# Mutating a minibinder against a bacterial FdxN element excision controlling factor protein

Target, FdxN element excision controlling factor protein: MDTITQYRQQIKTVLENHARHVWDDRIQAQIIIDPERDHYQLVYVGWRDSKRCYGVILHLDIIDGKIWIQQDGTEIGTANELVELGVSKQDIVLGFDPPNLRHYTDFAIN

Starting minibinder: EPLYTLREARDLFIRYMAARNPTFRKLLAAFERGELSDDDLRALLEAYRRSGANNPKVAPFFRYRDQ

Predicted starting complex, target first:
Amino acid sequence: MDTITQYRQQIKTVLENHARHVWDDRIQAQIIIDPERDHYQLVYVGWRDSKRCYGVILHLDIIDGKIWIQQDGTEIGTANELVELGVSKQDIVLGFDPPNLRHYTDFAIN
Amino acid sequence: EPLYTLREARDLFIRYMAARNPTFRKLLAAFERGELSDDDLRALLEAYRRSGANNPKVAPFFRYRDQ
């Protein structure tokens, strides 16, 4: 199995794990994927009384062989989850971080 | 914006994130060593706060600047 195929599976695993652990049954977690372009999202959809609970919680892309984390609404951070699954730190970019601050992390700048 | 308003939001959000996110702790340590400017810290806090905006667990931290 080549590296990109492994990364696609590992991204799906992370999304599925987070979707499984939604703590409020009034919120539905939806996984939305464009597999041809390697866009992967987890979206919350729901209503807590009169308050709308809607938005992208996770958005990951594969771009030029690297996983770009464009949105990470998790407390722990999905980059570390991907490393635990075997993704190289140098193949992860924190796309939501300001570019000039990325070099203070263990992940790739671009 | 007044410094103490940013400081109050910073302290609440920083404590929440530092307890939970190893990458955030690493960036905070760089700030504590003087490697990040106050503007860098503001940009960092906005980026992580924006990432949590749609998550009900973290969304309250976006409203702190209200008088």

All structures here were modelled, and each effect on binding comes from a calculation on the interface, not from an experiment.

Step 1. G52Y was predicted to bind better than the starting design. Gly52, in the binder's third helix, had only grazed target Gly73. Tyrosine lay against target Gly73 and Thr74 and hydrogen-bonded to the Thr74 backbone, while binder Asn55 traded its bond to Gly73 for one to Glu75. A glycine leaves the target's backbone exposed, which probably suited a flat ring. This design became the current lead.

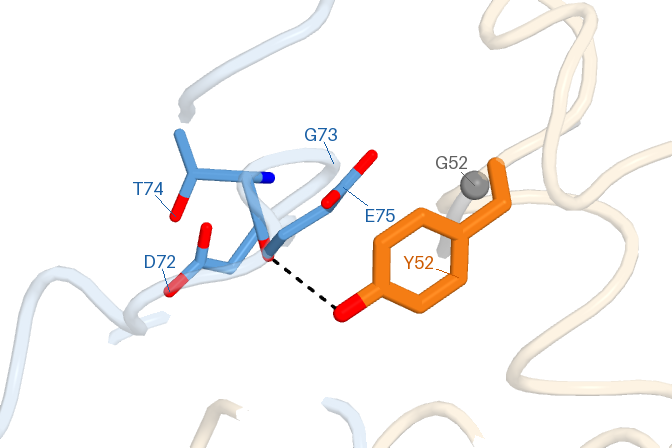
G52Y near target Gly73 and Thr74, with the old side chain gray, the new one orange and target residues blue. Here and below, any dashes link polar atoms that lie close in one sampled model; the text counts only contacts that most of the models share.

Step 2. R10F and A47L together were expected to enhance affinity. Neither residue at position 10, in the first helix, made steady contact with the target. In the third helix, Ala47 had skimmed target Phe96, whereas leucine rested on Pro98. Hydrogen bonds from binder Asp40 to target Asn100 and from the binder Arg50 backbone to target Gln71 disappeared. This step alone could not apportion the gain, and both mutations were carried forward.

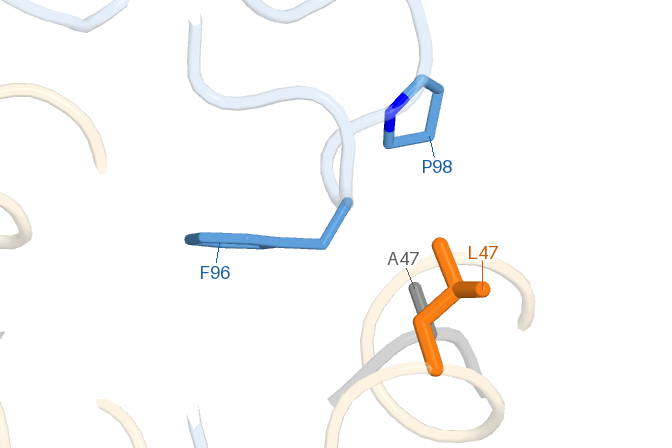
A47L beside target Phe96 and Pro98.

Step 3. Y52G scored far below the current lead. Restoring glycine removed the packing on target Gly73 and Thr74 and the bond to the Thr74 backbone, leaving a faint touch on Gln71. Binder Met17 and Ser51 also lost contacts, and new ones elsewhere evidently did not compensate. As in step 1, covering this target loop appeared to matter, so Tyr52 stayed.

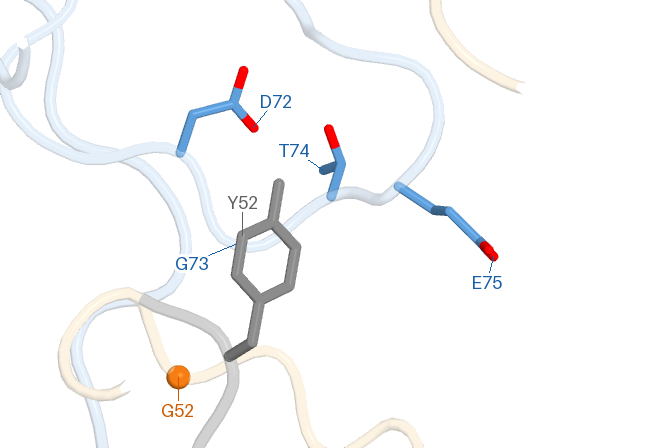
Y52G beside target Asp72 to Glu75.

Step 4. With T23D and L27A, both in the second helix, the design was much less likely to bind, by the model. Thr23 had hydrogen-bonded to target Asn80 and leaned on Phe107, and Leu27 had packed against target Tyr104. The mutant could not be placed reliably, so its contacts were unknown. A charge beside one aromatic ring and lost bulk beside another were both plausible causes. The pair was discarded.

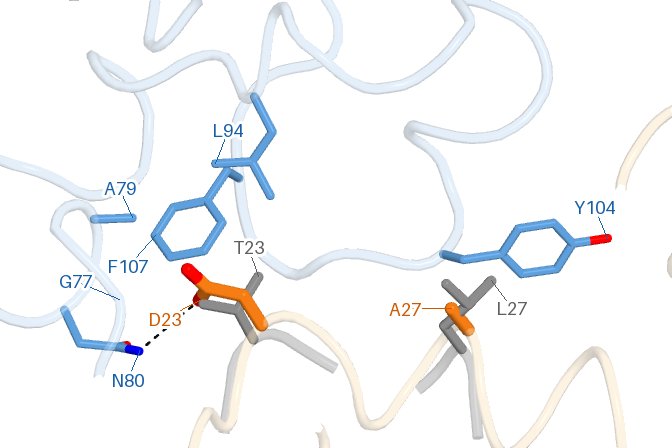
T23D and L27A with target residues including Asn80, Tyr104 and Phe107.

Step 5. M17Q was predicted to bind worse and was dropped. Met17, in the first helix, had packed against target Glu75. Glutamine bonded to that residue's backbone instead, but binder Asn21 lost its own bond there, and binder Tyr52 lost its packing on target Thr74. The polar side chain seemed to displace a useful interaction rather than add one.

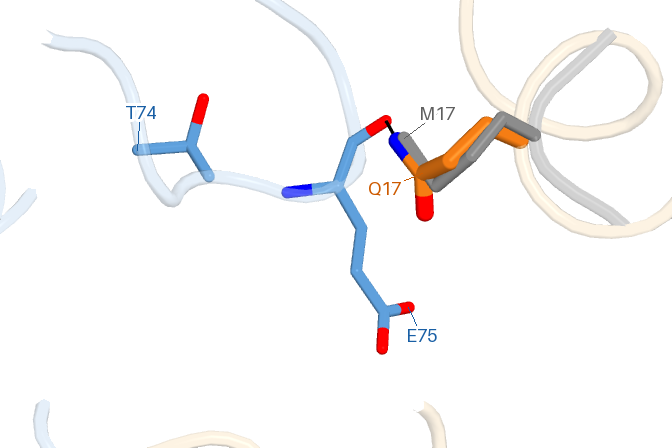
M17Q beside target Thr74 and Glu75.

Step 6. N54S left predicted affinity about the same. Asn54, in the loop after the third helix, had brushed several target residues, including Tyr44 and Ile57, and serine made no lasting contact. Binder Arg50 and Tyr52 gained hydrogen bonds to target Gln71 and Asp72, without net benefit. The current lead kept Asn54.

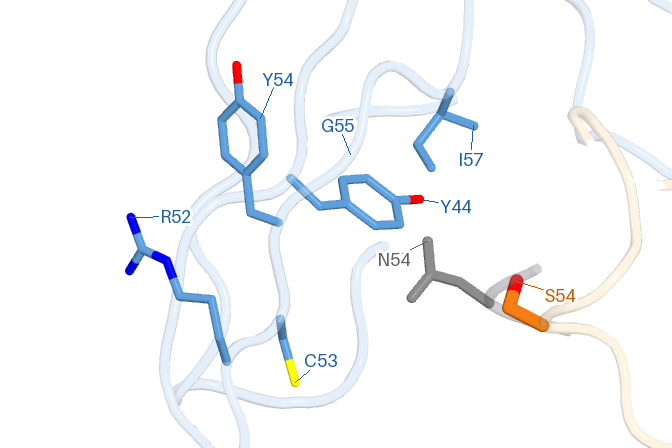
N54S near target Tyr44, Arg52 to Gly55, and Ile57.

Step 7. D40E was predicted to be tolerated. Aspartate and glutamate at this third-helix position both lay against target Leu101. The extra methylene preserved the charge and found no new partner, and the mutation was not kept.

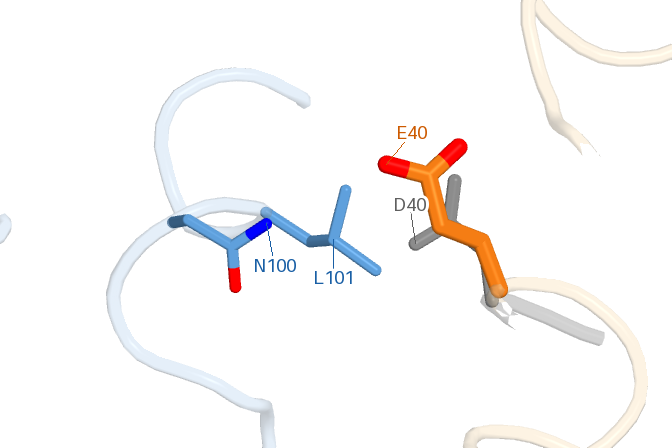
D40E beside target Asn100 and Leu101.

Step 8. Y16W scored level with the current lead. Tyr16, in the first helix, had both packed on target Glu75 and hydrogen-bonded to it. Tryptophan kept only the packing, and binder Arg20 lost its salt bridge to the same glutamate. Either these polar contacts contributed little or the larger ring offset their loss. Tyrosine was retained.

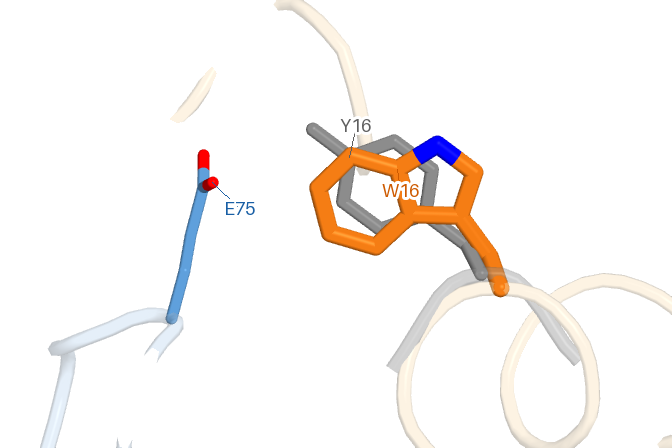
Y16W beside target Glu75.

Step 9. R50M was expected to leave affinity essentially unchanged. Both arginine and methionine, in the third helix, made only glancing contact with target Gln71, so the positive charge appeared to do little for the interface. The mutation was set aside.

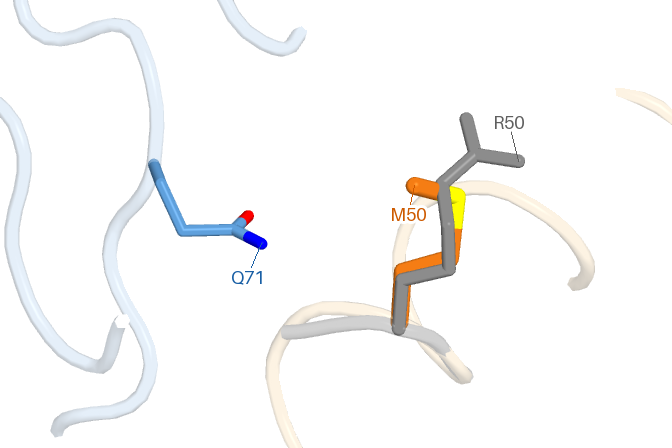
R50M beside target Gln71.

Step 10. L47A was predicted to be advantageous and gave the new current lead. Alanine gave up the packing on target Pro98 and only skimmed Phe96, but the binder Arg50 backbone regained its bond to target Gln71. Perhaps the smaller side chain let the third helix settle more favorably. This design differed from that of step 1 only by R10F, which pointed to Phe10 as the source of the gain in step 2. Contacts did not explain that benefit, though an effect on the binder's own fold was possible.

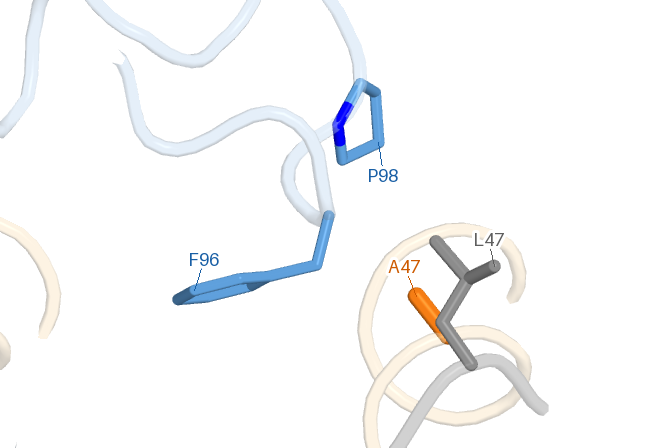
L47A beside target Phe96 and Pro98.

Step 11. E35Q was predicted to bind about as well as the current lead. Glu35, in the loop after the second helix, had hydrogen-bonded to target Tyr104, which glutamine hardly reached. Binder Lys26 gained packing on target Asp106. The lost bond seemed dispensable, but with no improvement, Glu35 stayed.

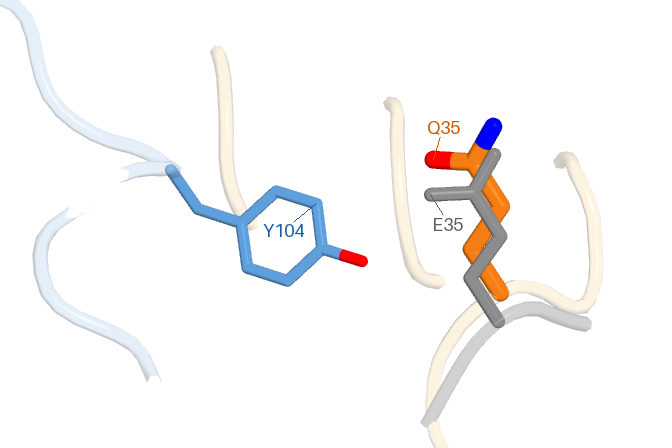
E35Q beside target Tyr104.

Step 12. D40N made no appreciable difference to predicted binding and was not adopted. Asparagine sat against target Leu101 as aspartate had. Together with step 7, this suggested that the contact required neither a negative charge nor an exact length.

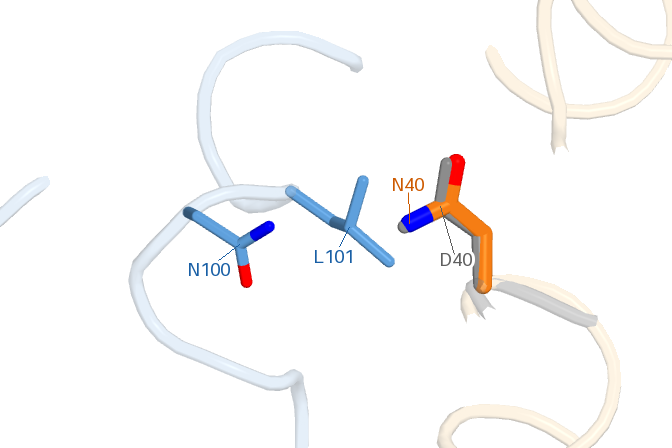
D40N beside target Asn100 and Leu101.

Step 13. R20Q was predicted to be neutral. Arg20, in the first helix, had formed a salt bridge with target Glu75, whereas glutamine only brushed Glu75 and Ile76. Exposed salt bridges often gain little over contact with water, which may have applied here. The current lead was unchanged.

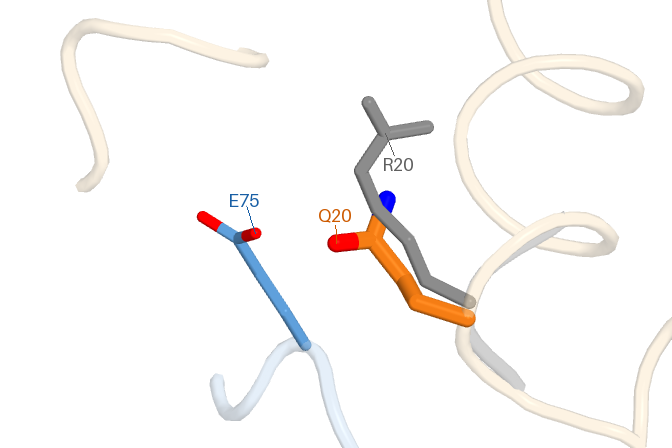
R20Q beside target Glu75.

Step 14. N21L with E35R was predicted to be severely damaging, and neither was kept. Asn21, between the first two helices, had hydrogen-bonded to target Asn80 and the Glu75 backbone while packing on Ile76. Leucine kept only the packing, and binder Tyr16 and Met17 lost their hold on Glu75. Arg35 lost the bond to target Tyr104. Since losing that bond had been harmless in step 11, N21L was the likelier cause, although the arginine's charge could not be excluded.

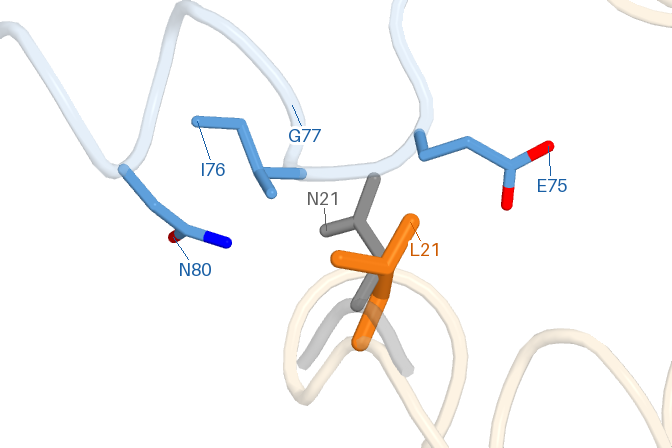
N21L among target Glu75, Ile76, Gly77 and Asn80.

Step 15. A43Q scored about even with the current lead. Ala43, in the third helix, had just reached target Pro98. Glutamine extended toward Asn100 and Leu101 as well, but engaged none of them firmly. There appeared to be room here without reward for filling it, and alanine remained.

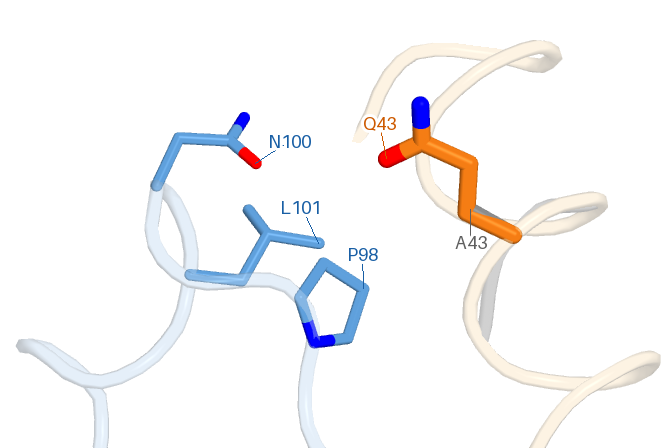
A43Q near target Pro98, Asn100 and Leu101.

Step 16. Y16L was predicted to be tolerated. Leucine had no steady target contact, and binder Met17 also came off target Glu75. New hydrogen bonds from binder Ser51 and Tyr52 to the target Asp72 backbone may have compensated. As in step 8, the tyrosine seemed replaceable, but the mutation was not carried forward.

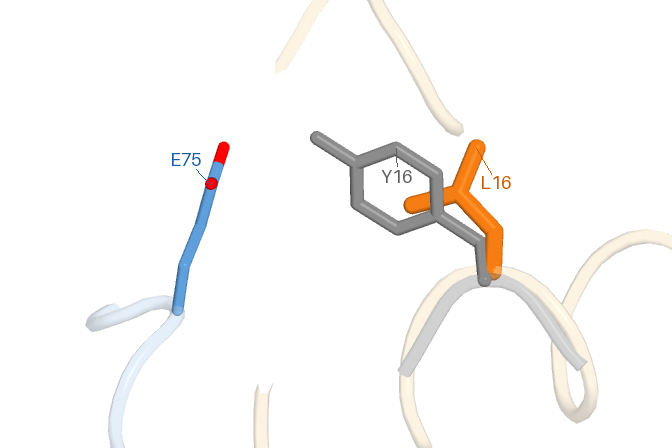
Y16L near target Glu75.

Step 17. M17L and E35T together were expected neither to enhance nor to reduce affinity. Leucine packed against target Glu75 as methionine had, while threonine lost the bond to target Tyr104. Set beside step 5, this was consistent with a preference for nonpolar residues at position 17. The pair was not adopted.

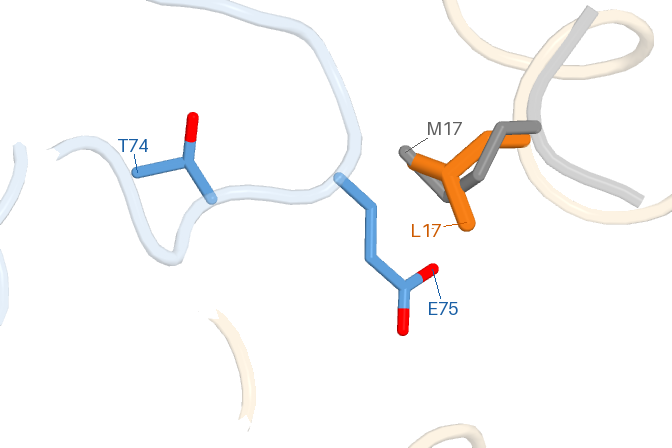
M17L beside target Thr74 and Glu75.

The best design was that of step 10, carrying R10F and G52Y. It was predicted to bind far better than the start, with a confidently modelled interface.

Final sequence: EPLYTLREAFDLFIRYMAARNPTFRKLLAAFERGELSDDDLRALLEAYRRSYANNPKVAPFFRYRDQ

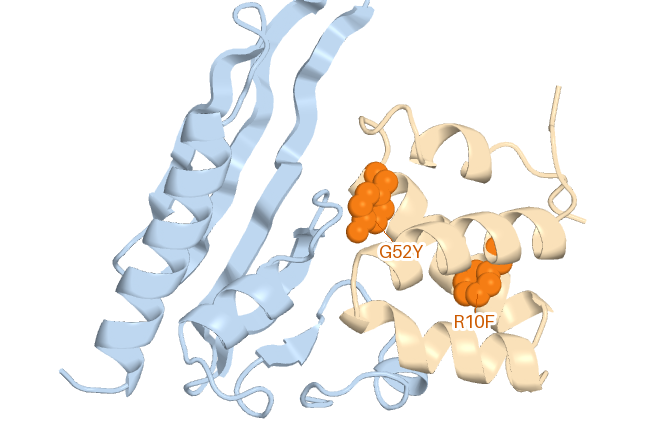
The whole final complex, with the target pale blue, the binder pale orange and side chains that differ from the start as orange spheres.

The predictions favored covering the target's Gly73 to Ile76 loop and reaching its backbone. The clearest case was tyrosine at binder position 52, where glycine should be avoided. Beside target Glu75, they favored a nonpolar residue at 17 over glutamine. They also favored keeping Asn21, whose amide could bridge the Glu75 backbone and Asn80, though it was only changed as part of a pair.

On the target's aromatic patch, the model favored the small, polar Thr23 by Phe107 and Asn80, and the hydrophobic Leu27 on Tyr104. Introducing aspartate and alanine there together should be avoided. Binder Leu44 and Tyr48 covered the surface from target Phe96 to Leu101 but were never varied. Alanine was preferred to leucine at nearby position 47, and phenylalanine to arginine at position 10, away from the interface.

Binder positions 16, 20, 35, 40, 43, 50 and 54 each accepted a substitution with little predicted effect. Side-chain bonds from Tyr16 and Arg20 to target Glu75, and from Glu35 to target Tyr104, appeared optional, and extra bulk that only brushed the target brought no predicted gain.